The target was the CheY-like chemotaxis protein from Granulicella.

Target sequence: MKRVLVIDDEPITADTLGLIFRKRGFDTHVVYNVDAALDYVRESHPQLILCDITMPGRDGLEFMVELTRMNSACPVIVLTGYITNLPPVREQIRKMPQSTHVFLKPCPPEEILREAARMLSVAS

Starting binder sequence: NEEEKIKKRFEKAVKRLEKEDKRRRRRRRRTKKELRRIRRLLWAGTLVVFLFVGDDDGDEKKWKKLKKARKKLLKLIR

Computed backbone of the complex, before any changes:
């Protein structure tokens, strides 16, 4: 069973994504902030991360920077509701060695699941 | 049961937002913060609907209340 980490500060969103992924057979852990996400990555080494870029305090971009500092190779799917966040996100992705993919919300949830499956298959 | 708990949380959040919007004067524009909150809940609603019906293959009767709640949110951002 593939381990997936979901990061989103909106609890209904985070919990729903977590349940969607669990119903598809993923071992999914849900956190609501960057610090909890970093703790989980250090301890459990997820095989895929779903990260909402916009969170209060430390945001998803800061999380991606810290992943790079940790030398993590874990693939990342980025979710953002703001097109103005795309340039700095793309610049950070250029610096990261792992596979990344960005979705602009709203997007079809089935596309997120398809990309997750693709990334986990390739990341083996 | 977890799905039902999430559905109830979403429906409650929509009702709370509608109650707050009723208190807003008709002439006053929504703030950017209010619009962002509605849009975030709309995204949550999209996921909740997907949870109950899967890849758009679901039973529309099972999520009729959820679809109605989502439509209410769409009206708020107009």
């Amino acid at each position: 069973m593939k381990r997936v980490l979901v990061i989103d500060d909106e609890p209904i969103t985070a919990d729903t994504l977590g349940l969607i992924f669990r119903k598809r057979g993923f071992d999914t852990h849900v956190v609501y902030n960057v610090d909890a996400a970093l703790d989980y990555v250090r301890e459990s080494h997820p095989q895929l991360i779903l990260c909402d870029i916009t969170m209060p305090g430390r945001d998803g971009l800061e999380f991606m920077v810290e992943l790079t500092r940790m030398n993590s190779a874990c693939p990342v799917i980025v979710l953002t509701g703001y097109i103005t966040n795309l340039p700095p996100v793309r610049e950070q992705i250029r610096k990261m060695p792992q596979s990344t993919h960005v979705f602009l919300k709203p997007c079809p949830p089935e596309e997120i699941l398809r990309e997750a499956a693709r990334m986990l298959s390739v990341a083996s | 049961n977890e799905e039902e708990k999430i559905k109830k949380r979403f429906e409650k959040a929509v009702k709370r937002l509608e109650k707050e919007d009723k208190r807003r004067r008709r002439r006053r524009r929504r703030t950017k913060k209010e619009l962002r909150r509605i849009r975030r809940l709309l995204w949550a609603g999209t996921l909740v609907v997907f949870l109950f019906v899967g890849d758009d293959d679901g039973d529309e009767k099972k999520w009729k209340k959820l679809k109605k709640a989502r439509k209410k949110l769409l009206k708020l951002i107009r």

All structures and outcomes here were computed, with the effect of each substitution inferred from a predicted complex rather than measured.

## Design 1

The starting binder received p.Leu47Phe and p.Asp56Glu, and predicted binding stayed about the same. Leu47, on the binder's second helix, had rested against target Thr13, Thr16, Leu17, Ile20 and Pro109. Phenylalanine kept these neighbours and reached target Ile112, but binder Trp43 lost Ile112 and binder Arg36 lost target Tyr82, so the larger ring may simply have redistributed the packing. Binder position 56, in a loop, made no lasting target contact. The starting sequence remained the baseline.

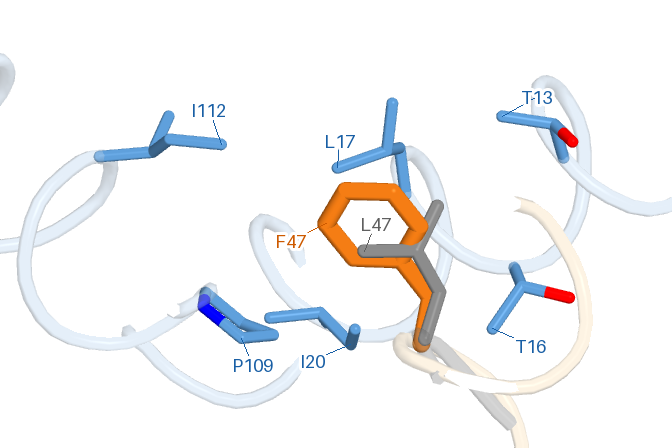
The p.Leu47Phe substitution, with the old side chain gray, the new one orange, and target Thr13, Thr16, Leu17, Ile20, Pro109 and Ile112 blue. Throughout, dashed lines are the polar contacts of just the one model drawn; the text follows the consensus of the predictions, so the two can differ.

## Design 2

With p.Leu47Thr and p.Val53Glu, the modelled interaction got stronger. The smaller, more polar threonine kept only target Thr16 and Leu17, while binder position 53, on the same helix, stayed off the interface. Elsewhere, binder Trp43 settled against target Thr13 and binder Glu3 against target Lys23, although binder Ile6 lost target Leu19. A smaller residue may have let the helix seat differently, but neither substitution was tested alone. Both were carried into the new baseline.

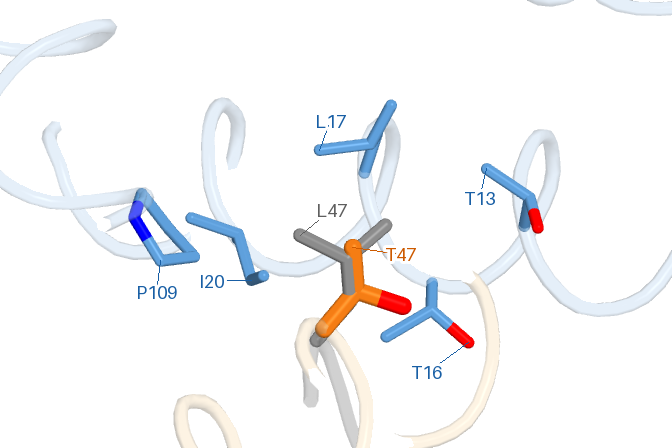
The p.Leu47Thr substitution among target Thr13, Thr16, Leu17, Ile20 and Pro109.

## Design 3

Combining p.Ala44Asp with the reversion p.Thr47Leu weakened predicted binding. Ala44, on the binder's second helix, had touched target Ile12; aspartate kept that contact and hydrogen-bonded to target Thr13. The restored leucine regained target Ile20 and Pro109. However, binder Arg40 switched its salt bridge from target Asp9 to Glu10, and binder Trp43 and Val48 lost target Thr13 and Thr16, respectively. Stripping water from a carboxylate is costly, and the hydrogen bond may not have repaid that cost. Neither substitution was kept.

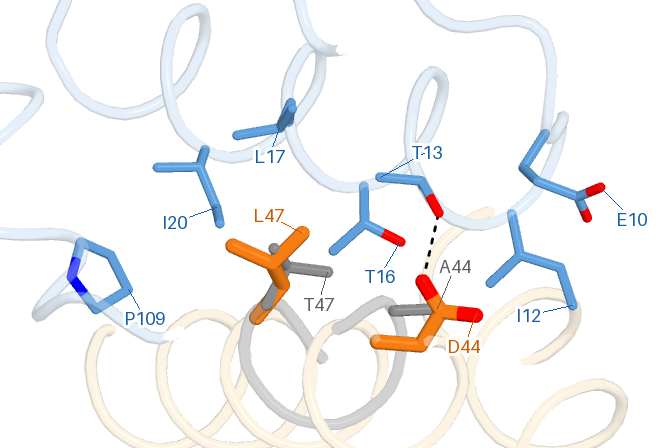
The p.Thr47Leu and p.Ala44Asp substitutions with target Glu10, Ile12, Thr13, Thr16, Leu17, Ile20 and Pro109.

## Design 4

When p.Ala44Asp was paired with p.Phe50Tyr, the modelled interaction became much weaker. Binder Asp44 again met target Ile12 and Thr13, but now also lay close to the like charge of target Glu10. Farther along the second helix, binder Phe50 had covered target Ile20, Pro109, Glu110 and Leu113. Tyrosine preserved that packing and added hydrogen bonds to target Arg24 and Glu110. The aspartate, shared with the previous design, was therefore the likelier cause, and the baseline stood.

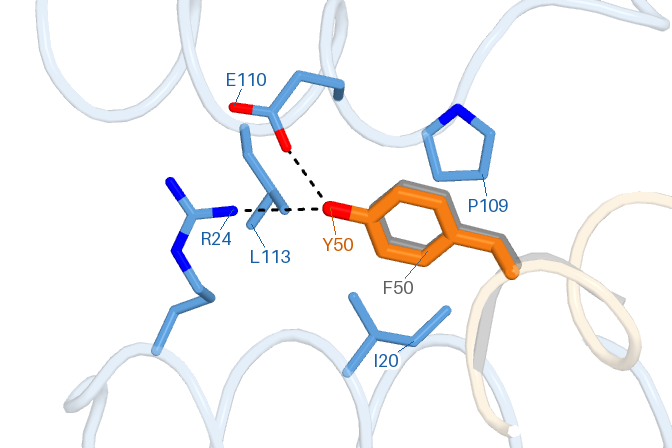
The p.Phe50Tyr substitution beside target Ile20, Arg24, Pro109, Glu110 and Leu113.

## Design 5

The substitutions p.Val48Trp and p.Leu51Asn made predicted binding far weaker. On the binder's second helix, Leu51 had spanned target Thr16, Leu19, Ile20 and Lys23, whereas polar asparagine reached only Ile20. Binder Val48 had touched target Thr16; tryptophan added a hydrogen bond there and extended to target Leu19. Neighbouring contacts shifted too, with binder Ala44 leaving target Ile12 and binder Phe10 meeting it. Lost hydrophobic coverage, crowding by the indole ring or both could have been responsible. The pair was discarded.

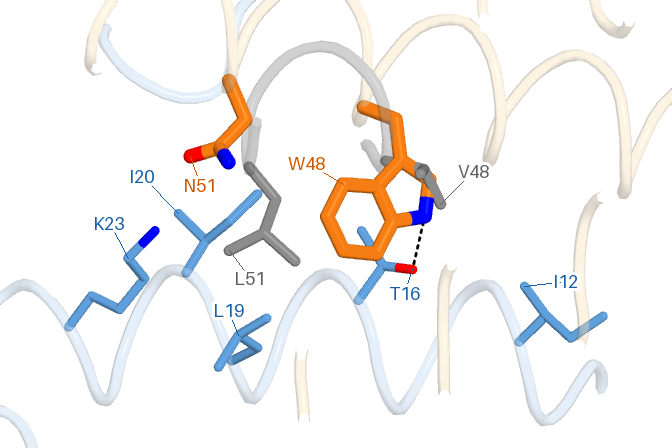
The p.Leu51Asn and p.Val48Trp substitutions with target Ile12, Thr16, Leu19, Ile20 and Lys23.

## Design 6

Introducing p.Glu3Gln and p.Phe50Tyr left the modelled interaction essentially unchanged. Glu3, on the binder's first helix, had lain against target Leu19 and Lys23 and formed a salt bridge with the lysine. Neutral glutamine made only a hydrogen bond to that lysine. Binder Tyr50 again added hydrogen bonds to target Arg24 and Glu110. Either both substitutions were tolerated or their effects cancelled, and suspicion in design 4 fell more firmly on the aspartate. The baseline was retained.

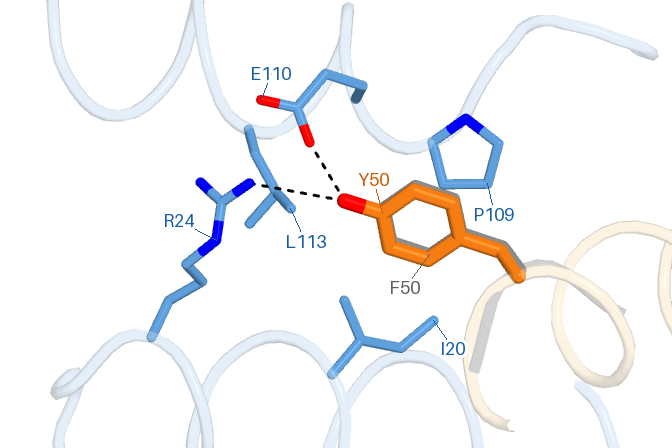
Target Ile20, Arg24, Pro109, Glu110 and Leu113 around the p.Phe50Tyr substitution.

## Design 7

After p.Glu3Phe and p.Trp43Met, predicted binding was much weaker. Trp43, on the binder's second helix, had stretched across target Thr13, Ile112 and the loop residues Lys105, Pro106 and Cys107. Methionine, which lacks the broad indole surface, held only Lys105. Binder Phe3 could form no salt bridge and merely grazed target Leu19 and Lys23, while binder Phe50 lost target Ile20 and Glu110. Both substituted sites gave up contacts, so the blame could not be assigned to one, and neither was kept.

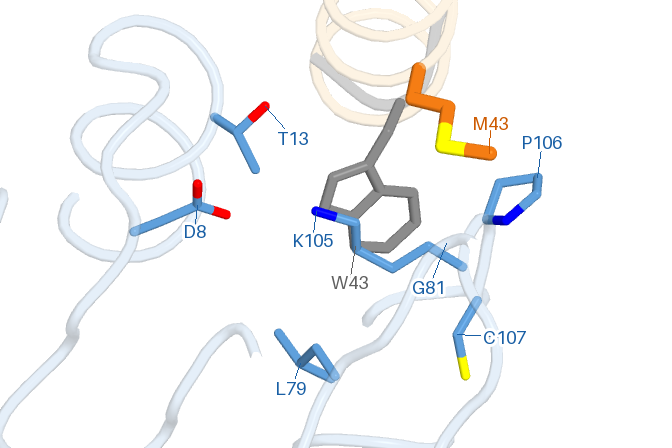
The p.Trp43Met substitution near target Asp8, Thr13, Leu79, Gly81, Lys105, Pro106 and Cys107.

## Design 8

The pair p.Leu41Phe and p.Phe50Tyr made no appreciable difference to predicted binding. Leu41, on the binder's second helix, had only brushed target Ile12. Phenylalanine made fuller contact with target Glu10 and Ile12, but binder Arg40 lost its packing against Glu10. Binder Tyr50 repeated its hydrogen bonds to target Arg24 and Glu110, which may have offered little over the bonds these groups can make with water. The baseline did not change.

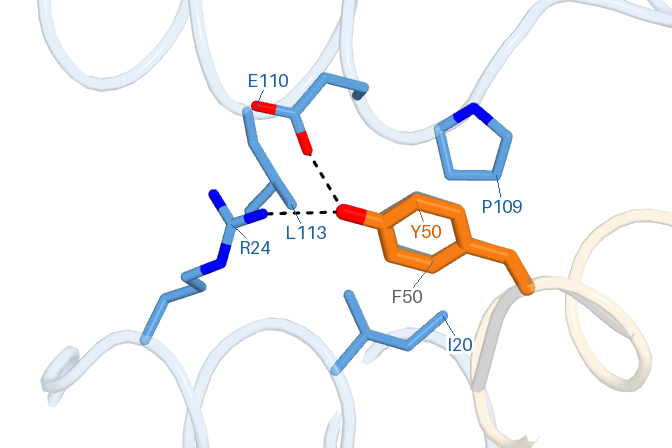
The p.Phe50Tyr substitution with target Ile20, Arg24, Pro109, Glu110 and Leu113.

## Design 9

With p.Glu3Asp and p.Arg9Met, both on the first helix, the modelled interaction weakened sharply. In the baseline, binder Arg9 had leaned on target Ile12 and formed a salt bridge with target Asp15, while binder Glu3 paired with target Lys23. Methionine removed the positive charge, and aspartate shortened the reach of the negative one. Poorer charge pairing was a plausible cause, but the binder could not be placed reliably enough to read new contacts. The baseline stood.

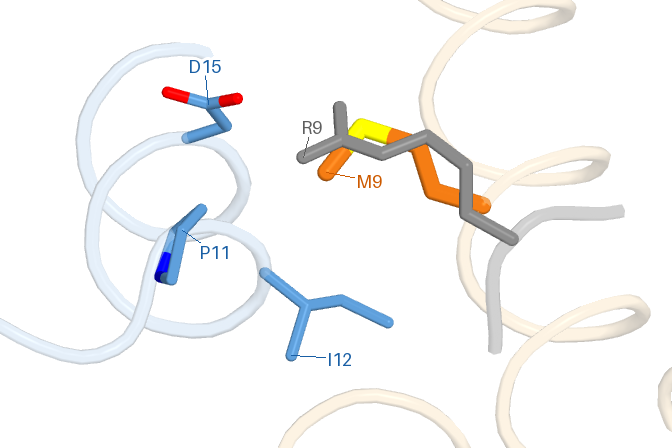
The p.Arg9Met substitution near target Pro11, Ile12 and Asp15.

## Design 10

A design carrying p.Arg9Trp and p.Phe50Ile had far weaker predicted binding and was set aside. Its position on the target was uncertain, leaving only the old contacts to reason from. Tryptophan could not replace binder Arg9's salt bridge to target Asp15. Isoleucine, shorter and branched near the backbone, probably could not cover target Ile20, Pro109, Glu110 and Leu113 as binder Phe50 had.

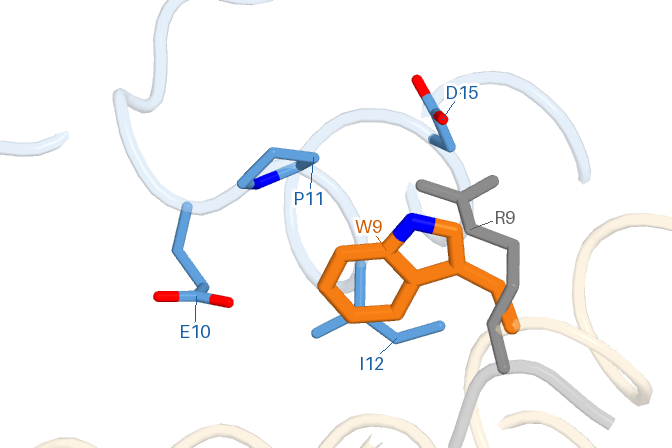
The p.Arg9Trp substitution with target Glu10, Pro11, Ile12 and Asp15.

## Design 11

Together, p.Arg36Gln and p.Phe50Leu greatly weakened the modelled interaction. Arg36, on the binder's second helix, had skimmed target Tyr82, and glutamine sat against it more fully. Binder Leu50, however, kept only target Pro109 from the patch that phenylalanine had covered. Binder Thr47 lost target Leu17, and binder Arg40 gained salt bridges to target Asp8 and Asp52 while approaching the like charge of target Lys105. This suggested that hydrophobicity alone could not replace the aromatic ring. Neither substitution was retained.

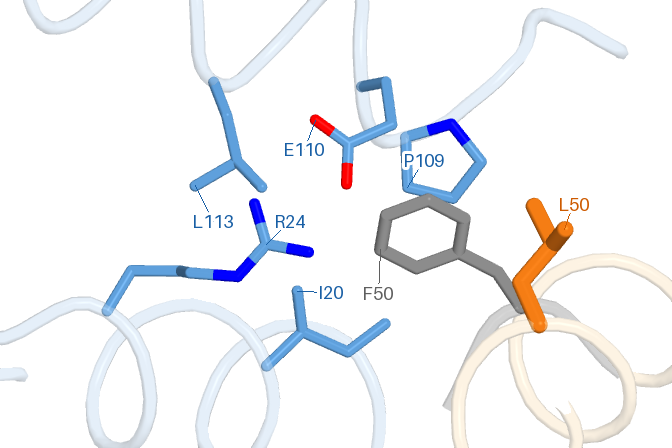
The p.Phe50Leu substitution beside target Ile20, Arg24, Pro109, Glu110 and Leu113.

## Design 12

Next came p.Ile6Lys and p.Ala44Val, which left predicted binding much weaker. Ile6, on the binder's first helix, had rested on target Asp15 and Thr16, and binder Ala44 on target Ile12. No dependable arrangement emerged for the new complex. Lysine might have put a charge where packing was needed, and valine is both bulkier than alanine and less suited to a helix, but these explanations remained conjecture. The baseline was kept.

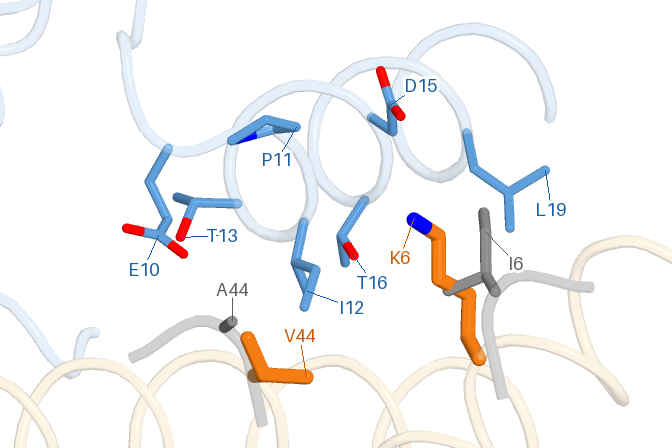
The p.Ile6Lys and p.Ala44Val substitutions with target residues including Ile12, Thr13, Asp15, Thr16 and Leu19.

## Design 13

Under p.Glu3Asp and p.Arg9Glu, the modelled interaction was far weaker. Binder Asp3 preserved the salt bridge to target Lys23 but lost glutamate's packing against target Leu19 and Lys23. Binder Glu9 still touched target Ile12, but its reversed charge could not pair with target Asp15. Together with designs 9 and 10, this pointed to a role for the arginine's charge, although a second substitution was present each time. The pair was dropped.

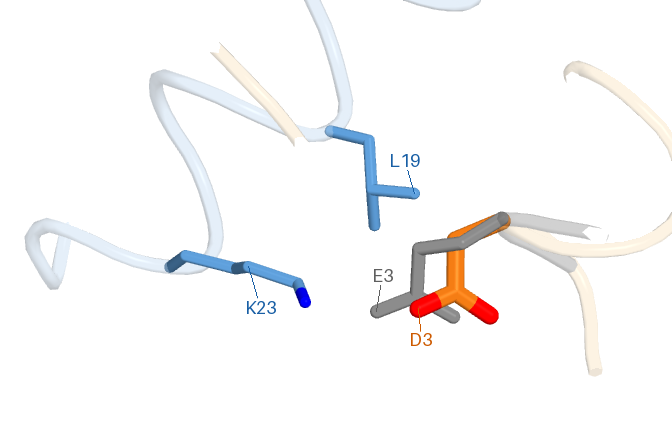
The p.Glu3Asp substitution next to target Leu19 and Lys23.

## Design 14

The combination of p.Glu3Ile and p.Leu41Glu gave much weaker predicted binding and was not carried forward. The binder's placement was too uncertain to assign contacts. Isoleucine could not reproduce binder Glu3's salt bridge to target Lys23. Glutamate, replacing a leucine at the edge of target Ile12, may have brought negative charge too near target Asp9 and Glu10.

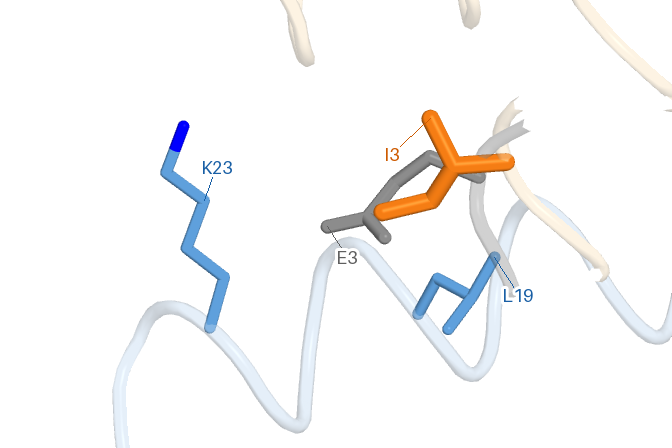
Target Leu19 and Lys23 with the p.Glu3Ile substitution.

## Design 15

With p.Glu2Gln and p.Arg40Pro, the modelled interaction got weaker. Position 2, on the binder's first helix, touched target Leu19 with either side chain. Binder Arg40 had formed a salt bridge with target Asp9 and lain along Glu10, whereas proline scarcely reached target Glu10 and Thr13. Proline also lacks the backbone amide hydrogen used in helical bonding, so it may have strained the second helix and seemed the likelier cause. The baseline stayed in place.

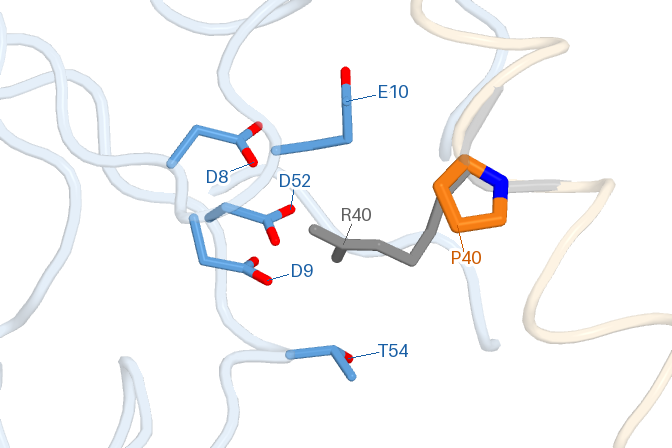
The p.Arg40Pro substitution near target Asp8, Asp9, Glu10, Asp52 and Thr54.

## Design 16

The substitutions p.Lys5Glu and p.Trp63Leu made predicted binding stronger. Neither binder position, 5 on the first helix or 63 on the third, contacted the target consistently before or after. At the interface, binder Glu3 lost its contact with target Leu19, which did not explain the improvement. An indirect effect on the binder's fold or overall charge was possible. Both substitutions joined p.Leu47Thr and p.Val53Glu in the new baseline.

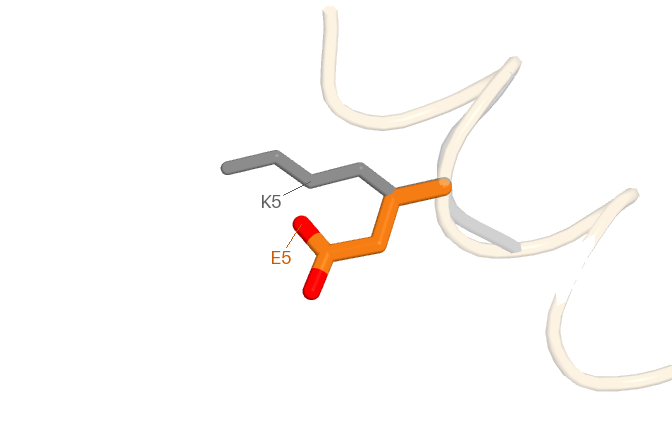
The p.Lys5Glu substitution, with no target residue near enough to be drawn.

## Design 17

Adding p.Phe10Met and p.Leu41Val weakened the modelled interaction greatly. Position 10, on the binder's first helix, grazed target Ile12 with either side chain. Binder Val41 lost leucine's faint contact with that residue, and binder Arg9 gained target Pro11. Such small changes did not account for so large an effect; the original residues may instead have helped hold the binder's helices together. Neither substitution was kept.

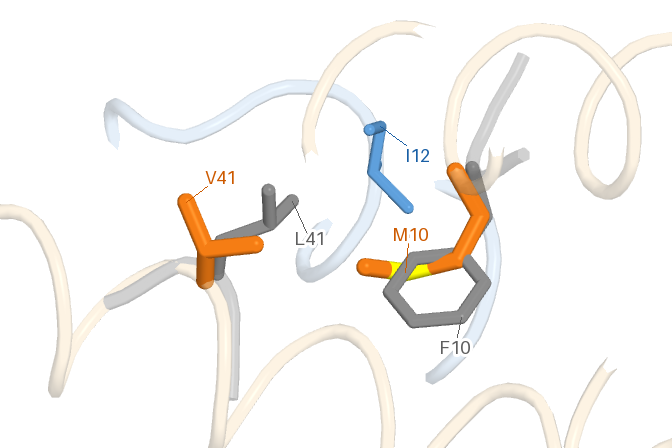
The p.Phe10Met and p.Leu41Val substitutions near target Ile12.

## Design 18

After p.Arg40Thr and p.Thr47Met, predicted binding was comparable to the baseline's. Binder Thr40 still touched target Glu10 but lost arginine's salt bridge to target Asp9. Binder Met47 kept target Thr16 and Leu17 and added Thr13 and Ile20, while binder Val48 and Leu51 both lost target Thr16. Gains may have balanced losses, or the salt bridge may have been dispensable, which would implicate proline's backbone effect in design 15. The baseline was retained.

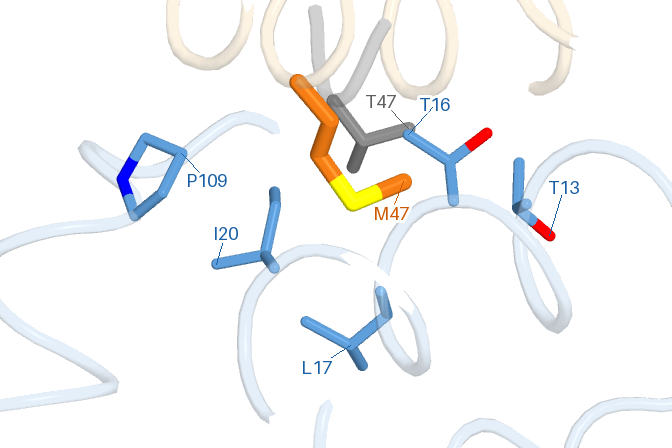
The p.Thr47Met substitution among target Thr13, Thr16, Leu17, Ile20 and Pro109.

## Design 19

With p.Phe50Tyr and p.Lys65Arg, the modelled interaction held steady. Binder Tyr50 kept phenylalanine's packing and again hydrogen-bonded to target Arg24 and Glu110. Position 65, on the binder's third helix, stayed positive and had no persistent target contact. With so conservative a partner substitution, this was the clearest indication that the tyrosine hydroxyl added little. Neither was adopted.

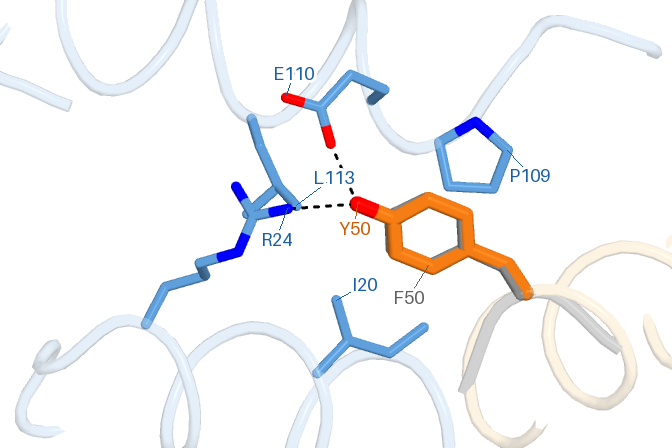
The p.Phe50Tyr substitution alongside target Ile20, Arg24, Pro109, Glu110 and Leu113.

## The resulting binder

Design 16 was the best overall, with stronger predicted binding than the starting binder. It carried p.Lys5Glu, p.Leu47Thr, p.Val53Glu and p.Trp63Leu, and of these residues only Thr47 made steady contact with the target.

Final binder sequence: NEEEEIKKRFEKAVKRLEKEDKRRRRRRRRTKKELRRIRRLLWAGTTVVFLFEGDDDGDEKKLKKLKKARKKLLKLIR

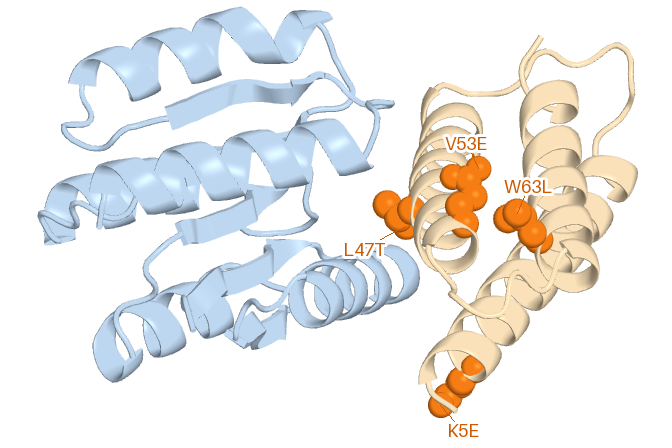
The whole final complex, with the target pale blue, the binder pale orange and the side chains that differ from the start as orange spheres.

## What the predictions favored

Because substitutions came in pairs, preferences at single positions remained inferences. On the binder's second helix, the predictions favored broad, mostly nonpolar side chains: Trp43 against target Lys105 to Cys107 and Ile112; phenylalanine or tyrosine at position 50 over target Ile20, Pro109, Glu110 and Leu113; and Leu51 across target Thr16, Leu19, Ile20 and Lys23. Between them, the binder's small Ala44 and Val48 suited target Ile12 and Thr16. Binder position 47 was more permissive, with threonine in the best design but larger side chains apparently tolerated.

On the first helix, the predictions favored binder Ile6 against target Asp15 and Thr16, flanked by complementary polar groups: binder Arg9 for target Asp15, and glutamate or glutamine at binder position 3 for target Lys23. On the second helix, binder Arg40's pairing with target Asp9 appeared more replaceable.

The binder changes to avoid, judging by weaker predicted binding, were acidic residues at 41 or 44, proline at 40, loss of Arg9 or of the rings at 43 and 50, and a bulky residue at 48 combined with a polar one at 51. Binder Phe10 and Leu41 also deserved caution despite their slight target contact. Extra hydrogen bonds alone were a poor guide, and the predictions favored preserving aromatic coverage and charge complementarity.